# Minibinder variants against an HPt domain-containing protein

The target was an HPt domain-containing protein from Hansschlegelia plantiphila.

Target sequence: MMSDTSDHGAARARLSDSIAGIRARFVEGFAERAHELSALAREAGQPDGASARQTLRLKLHNLVGSAPTIGLPALGLRITQIEAALASAPPGSLDARLANRLAGEIEALAQDRNVLRQSNQ

Starting binder: SDDDEYKSDFPADELRVLIRYNLFRLSEVEAALKEGADREESERIAAKLREEASIFARMLDYALNN

All structures and binding outcomes described here came from computation, and none was measured.

1. Changing glutamate 14 to glutamine and phenylalanine 24 to methionine, both in binder helix 2, made predicted binding far weaker than for the starting design. Glu14 had formed a salt bridge with target Arg25, and Phe24 had rested against target His8, Ala11, Arg12 and Leu15. The variant could not be placed reliably, perhaps for want of the charge, the ring or both.

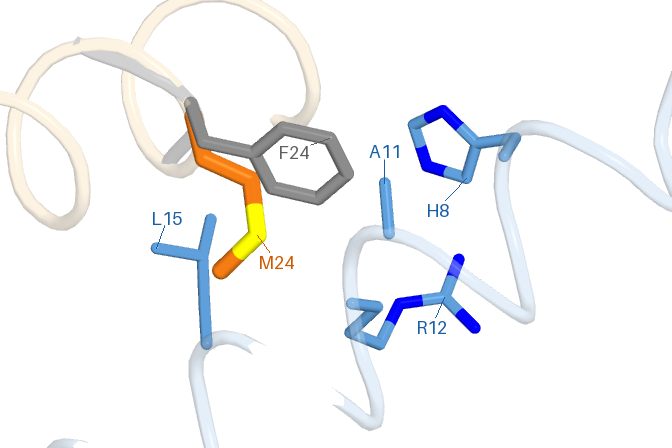
Phenylalanine 24 (gray) to methionine (orange), overlaid on the earlier pose, with target His8, Ala11, Arg12 and Leu15 in blue. Dashes in these pictures mark polar contacts in a single prediction; the discussion ignores those that don't recur across predictions.

2. Asparagine 22 to leucine in helix 2, with phenylalanine 56 to tyrosine in helix 3, was strongly disfavored by the calculation. Asn22 had grazed target Thr69, while Phe56 had covered target Ser66 and Thr69. No dependable pose emerged to show whether the lost amide or the added hydroxyl mattered.

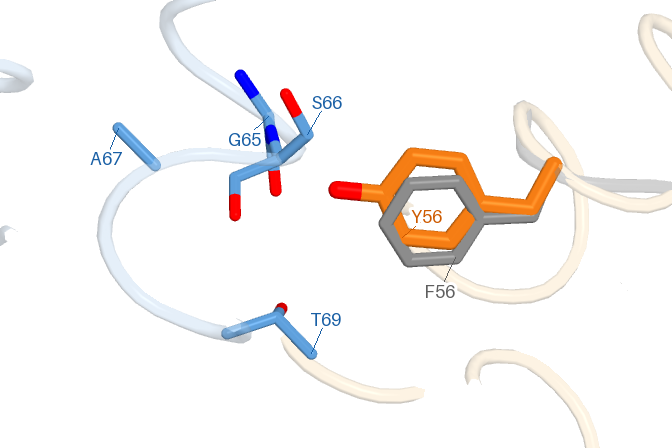
Phenylalanine 56 to tyrosine, overlaid on the earlier pose, near target Gly65, Ser66 and Thr69.

3. A variant with glutamate 5 to leucine in helix 1, plus leucine 18 to valine and tyrosine 21 to histidine in helix 2, came out far behind in the prediction. Leu5 still met target Leu58, but the backbone hydrogen bond to target Asn62 was gone. Val18 only brushed target Ile22, where leucine had packed, and His21 kept target Ile19 but lost Leu15 and Thr69. The smaller side chains probably left this largely nonpolar surface underfilled.

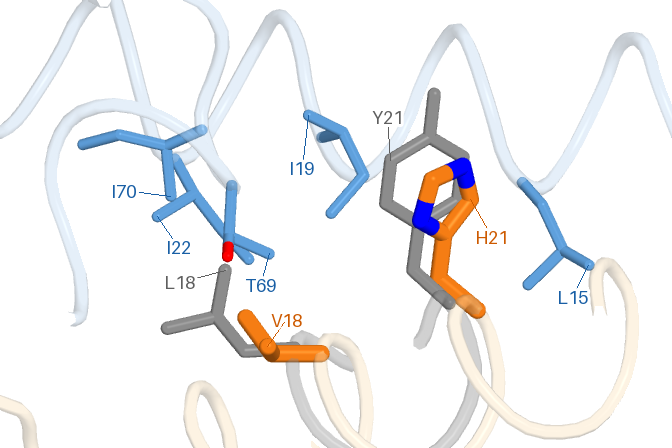
Tyrosine 21 to histidine and leucine 18 to valine, with target Leu15, Ile19, Ile22, Thr69 and Ile70.

4. With aspartate 9 to glycine in the loop after helix 1 and methionine 59 to alanine in helix 3, the binder was predicted to bind much worse. The salt bridge from Asp9 to target Arg33 disappeared, and the pose shifted. Ala59 lay against target Leu15, whereas Met59 had met target Asn62. Either original side chain may have helped hold the binder in register.

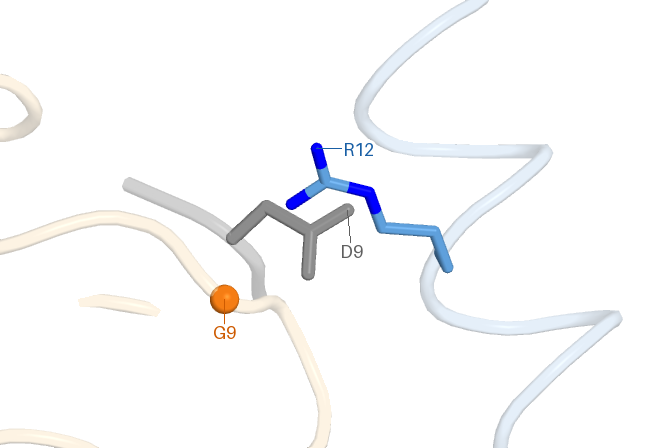
Aspartate 9 to glycine, with the old binder overlaid on the new pose, and target Arg12.

5. Glutamate 5 to glutamine and methionine 59 to tryptophan left predicted binding about the same. Gln5 stayed on target Leu58, and binder Lys7 took over the backbone hydrogen bond to target Asn62. The larger Trp59 reached target Ser66 as well as Asn62, while binder Tyr21 lost target Thr69, so gains and losses may have cancelled.

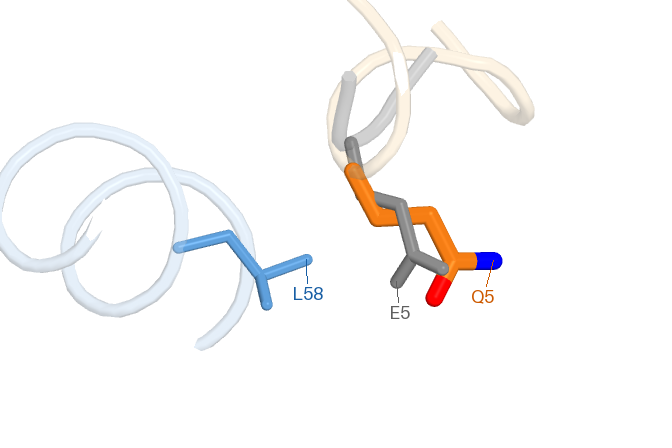
Glutamate 5 to glutamine, beside target Leu58.

6. Tyrosine 6 to aspartate in helix 1, with glutamate 14 to methionine and valine 17 to asparagine in helix 2, was computed to be highly unfavorable. Tyr6 had only skimmed target Asn62, but Glu14 and Val17 had both leaned on target Ile22. There was no trustworthy pose. Losing the charge paired with target Arg25 and putting an amide beside an isoleucine were both plausible costs.

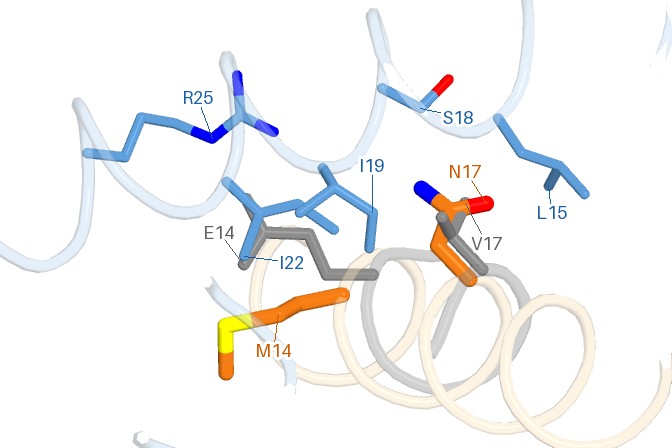
Glutamate 14 to methionine and valine 17 to asparagine, overlaid on the earlier pose, near target Ser18, Ile19, Ile22 and Arg25.

7. Glutamate 35 to alanine in helix 2, with alanine 46 to lysine and glutamate 52 to arginine in helix 3, came out about level with the running best in the prediction. Positions 35 and 46 made no lasting target contact before or after. Position 52 traded a hydrogen bond to target Thr69 for packing against target Gly65 and Pro68, suggesting that the bond was replaceable.

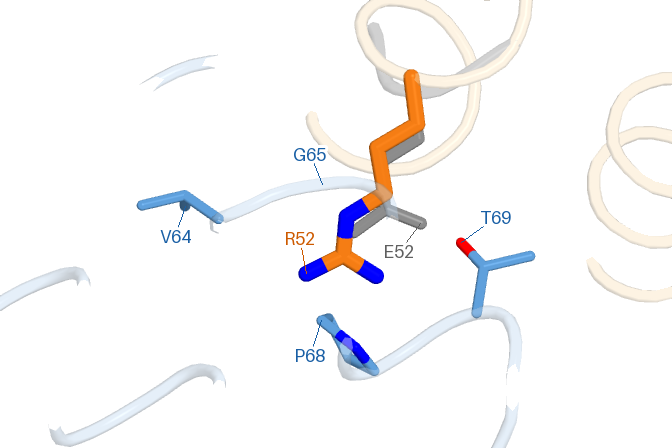
Glutamate 52 to arginine, with target Val64, Gly65, Pro68 and Thr69.

8. Changing both aspartate 9 and glutamate 14 to threonine made predicted binding much weaker. These acids had paired with target Arg33 and Arg25, respectively. Short, neutral threonine cannot form a salt bridge, which may explain why no convincing complex was found.

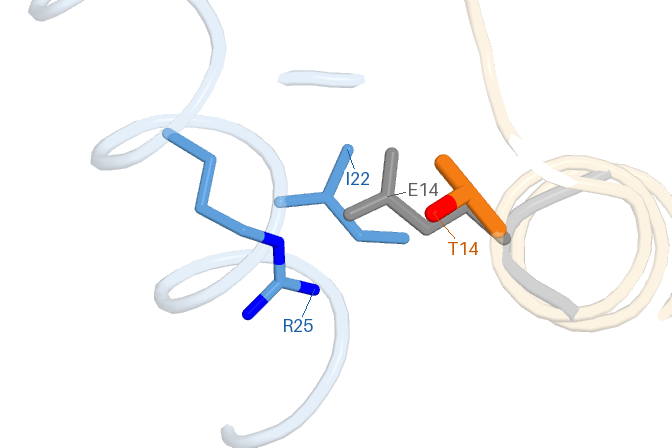
Glutamate 14 to threonine, overlaid on the earlier pose, beside target Ile22 and Arg25.

9. The variant combining phenylalanine 24 to tyrosine, glutamate 52 to leucine and phenylalanine 56 to tyrosine was predicted to bind worse. Of the patch Phe24 had covered, Tyr24 kept only target Leu15, and binder Glu28 lost its hydrogen bond to target His8. Leu52 touched target Gly65 in place of the bond to Thr69, and Tyr56 exchanged ring packing for a hydrogen bond to target Ser66. The new contacts apparently did not make up for the old.

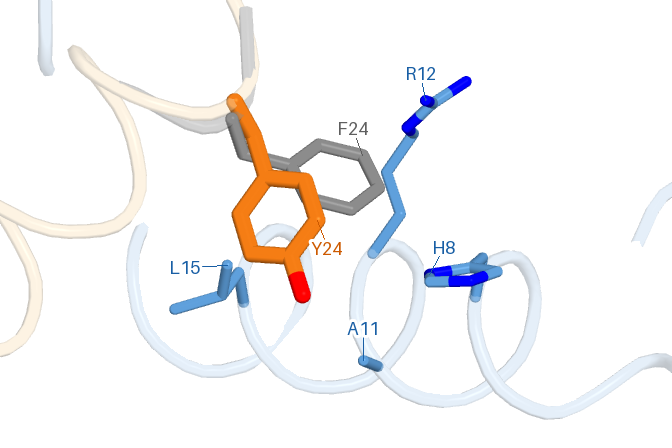
Phenylalanine 24 to tyrosine, with target His8, Ala11, Arg12 and Leu15.

10. Asparagine 22 to methionine and arginine 25 to asparagine, both in binder helix 2, were heavily disfavored by the calculation. Each original residue had made only glancing contact with target Thr69, yet the variant had no reliable placement. The contacts did not explain so large a loss.

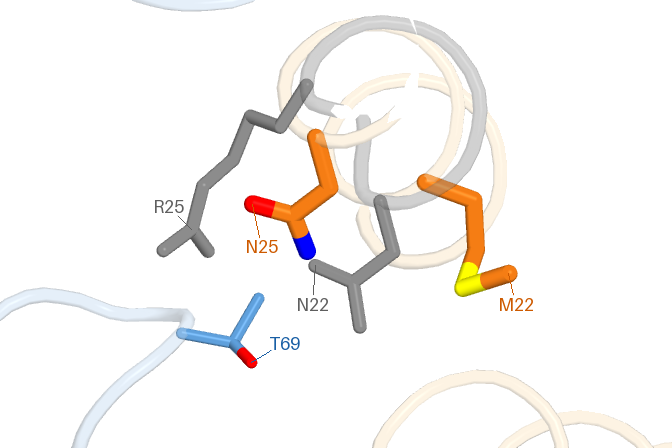
Binder arginine 25 to asparagine and asparagine 22 to methionine, overlaid on the earlier pose, near target Thr69.

11. Glutamate 5 to tyrosine, aspartate 9 to lysine and phenylalanine 24 to histidine together came out far behind in the prediction. The original residues had engaged target Leu58 and Asn62, Arg33, and the patch around Arg12, respectively. The new pose was uncertain, but Lys9 might have repelled target Arg33, and the more polar His24 might have packed less well.

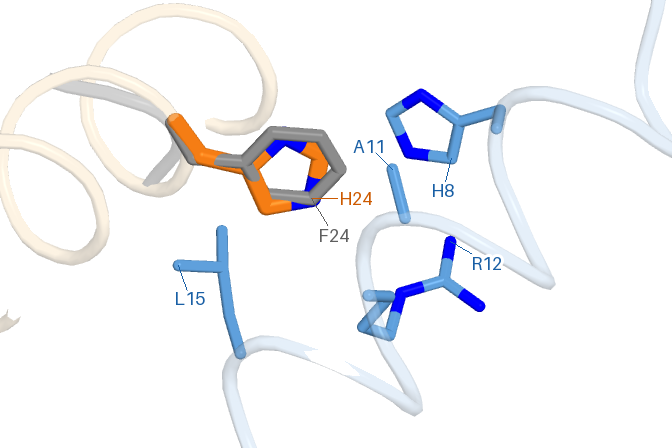
Phenylalanine 24 to histidine, overlaid on the earlier pose, with target His8, Ala11, Arg12 and Leu15.

12. Lysine 7 to arginine in the loop, with glutamate 52 to lysine, was computed to be roughly neutral. Lys7 had grazed target Lys59, whereas Arg7 made a backbone hydrogen bond to target Asn62. Lys52 gave up the hydrogen bond to target Thr69 and sat loosely near Gly65, Pro68 and Thr69, again suggesting tolerance at this position.

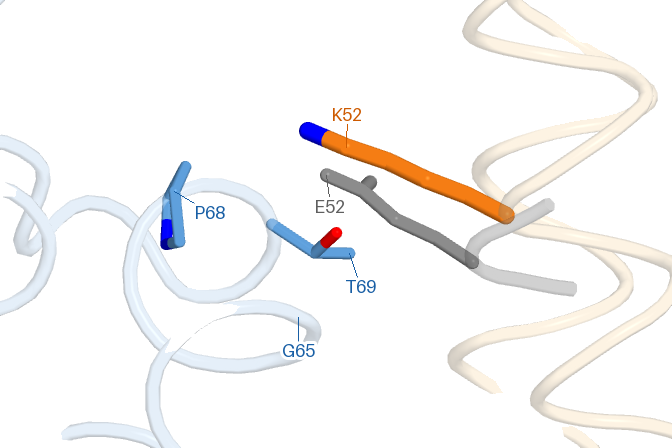
Glutamate 52 to lysine, near target Gly65, Pro68 and Thr69.

13. After tyrosine 21 to aspartate and phenylalanine 56 to glycine, predicted binding was far weaker. The rings had covered target Leu15, Ile19, Ser66 and Thr69 between them, and no credible pose remained. Likely costs included lost packing, a charge facing nonpolar residues and a glycine loosening helix 3.

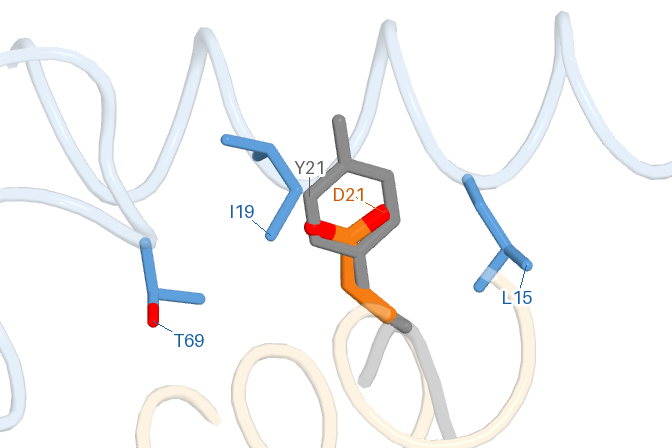
Tyrosine 21 to aspartate, overlaid on the earlier pose, with target Leu15, Ile19 and Thr69.

14. With glutamate 5 to glutamine, leucine 18 to methionine and tyrosine 21 to phenylalanine, the binder was predicted to bind better and replaced the starting design as the running best. Gln5 preserved the glutamate's contacts, and Phe21 kept target Leu15 and Ile19 but not Thr69. Where Leu18 had met target Ile22, Met18 also reached Ser66, Thr69 and Ile70. Its long, flexible chain may have filled the space between the target helices, though no variant isolated it. All three changes were carried forward.

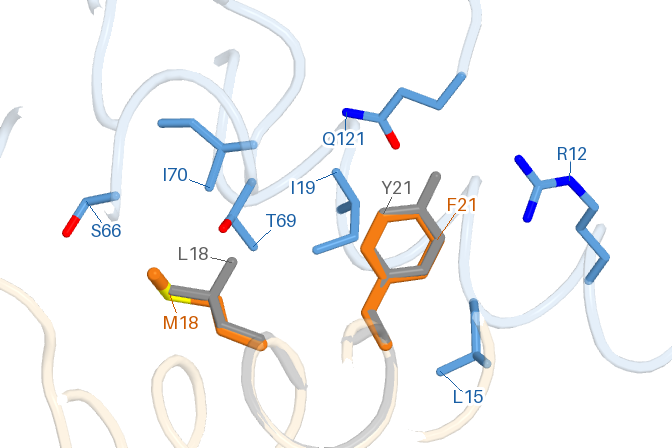
Leucine 18 to methionine and tyrosine 21 to phenylalanine, with target Leu15, Ile19, Ser66, Thr69 and Ile70.

15. Glutamate 52 to arginine and isoleucine 55 to leucine, both in helix 3, were favored by the calculation and joined the running best. Glu52 had by then rested on target Gly65, and Arg52 extended to Pro68 too. Leu55 lightly touched target Asn62 in addition to His61. Elsewhere, binder Asn22 gained a hydrogen bond to target Thr69, and binder Phe21 lost target Leu15. Arg52 had also appeared in the neutral variant 7, so the gain may have depended on Leu55 or the changes already adopted.

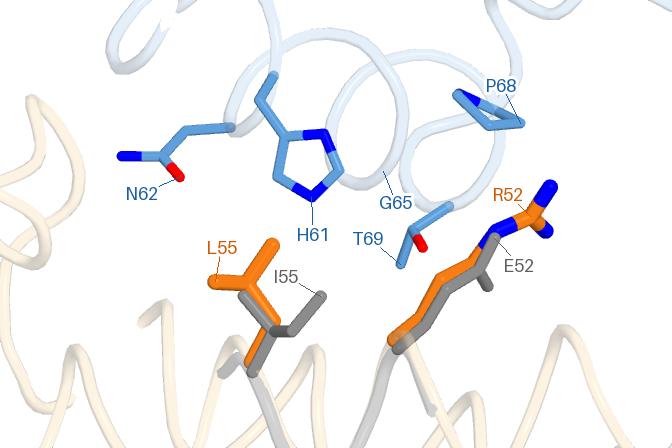
Glutamate 52 to arginine and isoleucine 55 to leucine, with target His61, Asn62, Gly65, Pro68 and Thr69.

16. Phenylalanine 24 to leucine, arginine 52 to tyrosine and phenylalanine 56 to histidine made little difference to predicted binding and were not kept. Leu24 held target His8, Arg12 and Leu15 but not Ala11, and Tyr52 lay on target Gly65 and Pro68 as arginine had. His56 stayed against target Thr69 and hydrogen-bonded to Ser66 and the Gly65 backbone, perhaps offsetting the packing it gave up there.

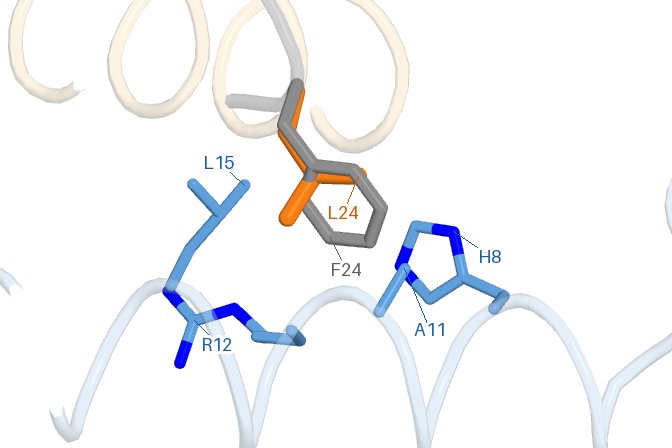
Phenylalanine 24 to leucine, with target His8, Ala11, Arg12 and Leu15.

The best design by prediction was variant 15, carrying Gln5, Met18, Phe21, Arg52 and Leu55: SDDDQYKSDFPADELRVMIRFNLFRLSEVEAALKEGADREESERIAAKLRERASLFARMLDYALNN

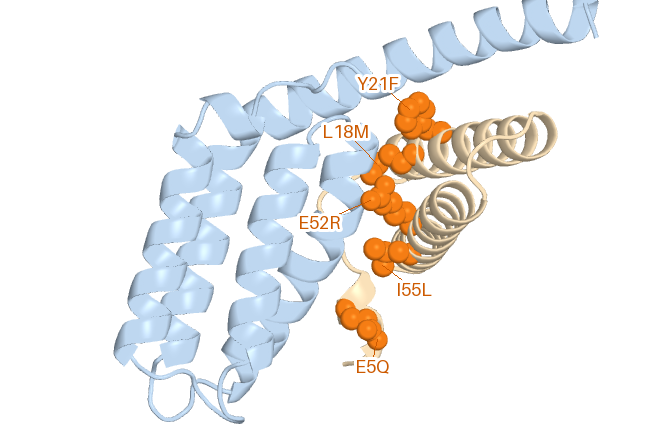
The final complex, with the target pale blue, the binder pale orange and side chains that differ from the start as orange spheres.

The predictions favored a nonpolar binder face, formed by Phe10, Val17, Met18 and Phe21, over target Ile19, Ile22, Phe26 and Ile70. Around it, binder Asp9, Glu14 and Glu28 paired with target Arg33, Arg25 and Arg12, respectively. Phe10 and Glu28 were never changed, so their roles rested on modelled contacts alone. Binder position 24 suited phenylalanine or leucine against target His8, Arg12 and Leu15. Near target Thr69, the leading designs had asparagine at 22 and phenylalanine or histidine at 56. Binder Gln5 and Met59 met target Asn62, and position 52 accepted several long or aromatic side chains.

The calculation disfavored variants that removed the acid at binder position 9 or 14, shrank 18 or 59, put smaller polar residues at 21, made 22 nonpolar or placed tyrosine at 56. Methionine, tyrosine and histidine at 24 also appeared only in disfavored variants. Every variant combined changes, so each of these preferences remained an inference.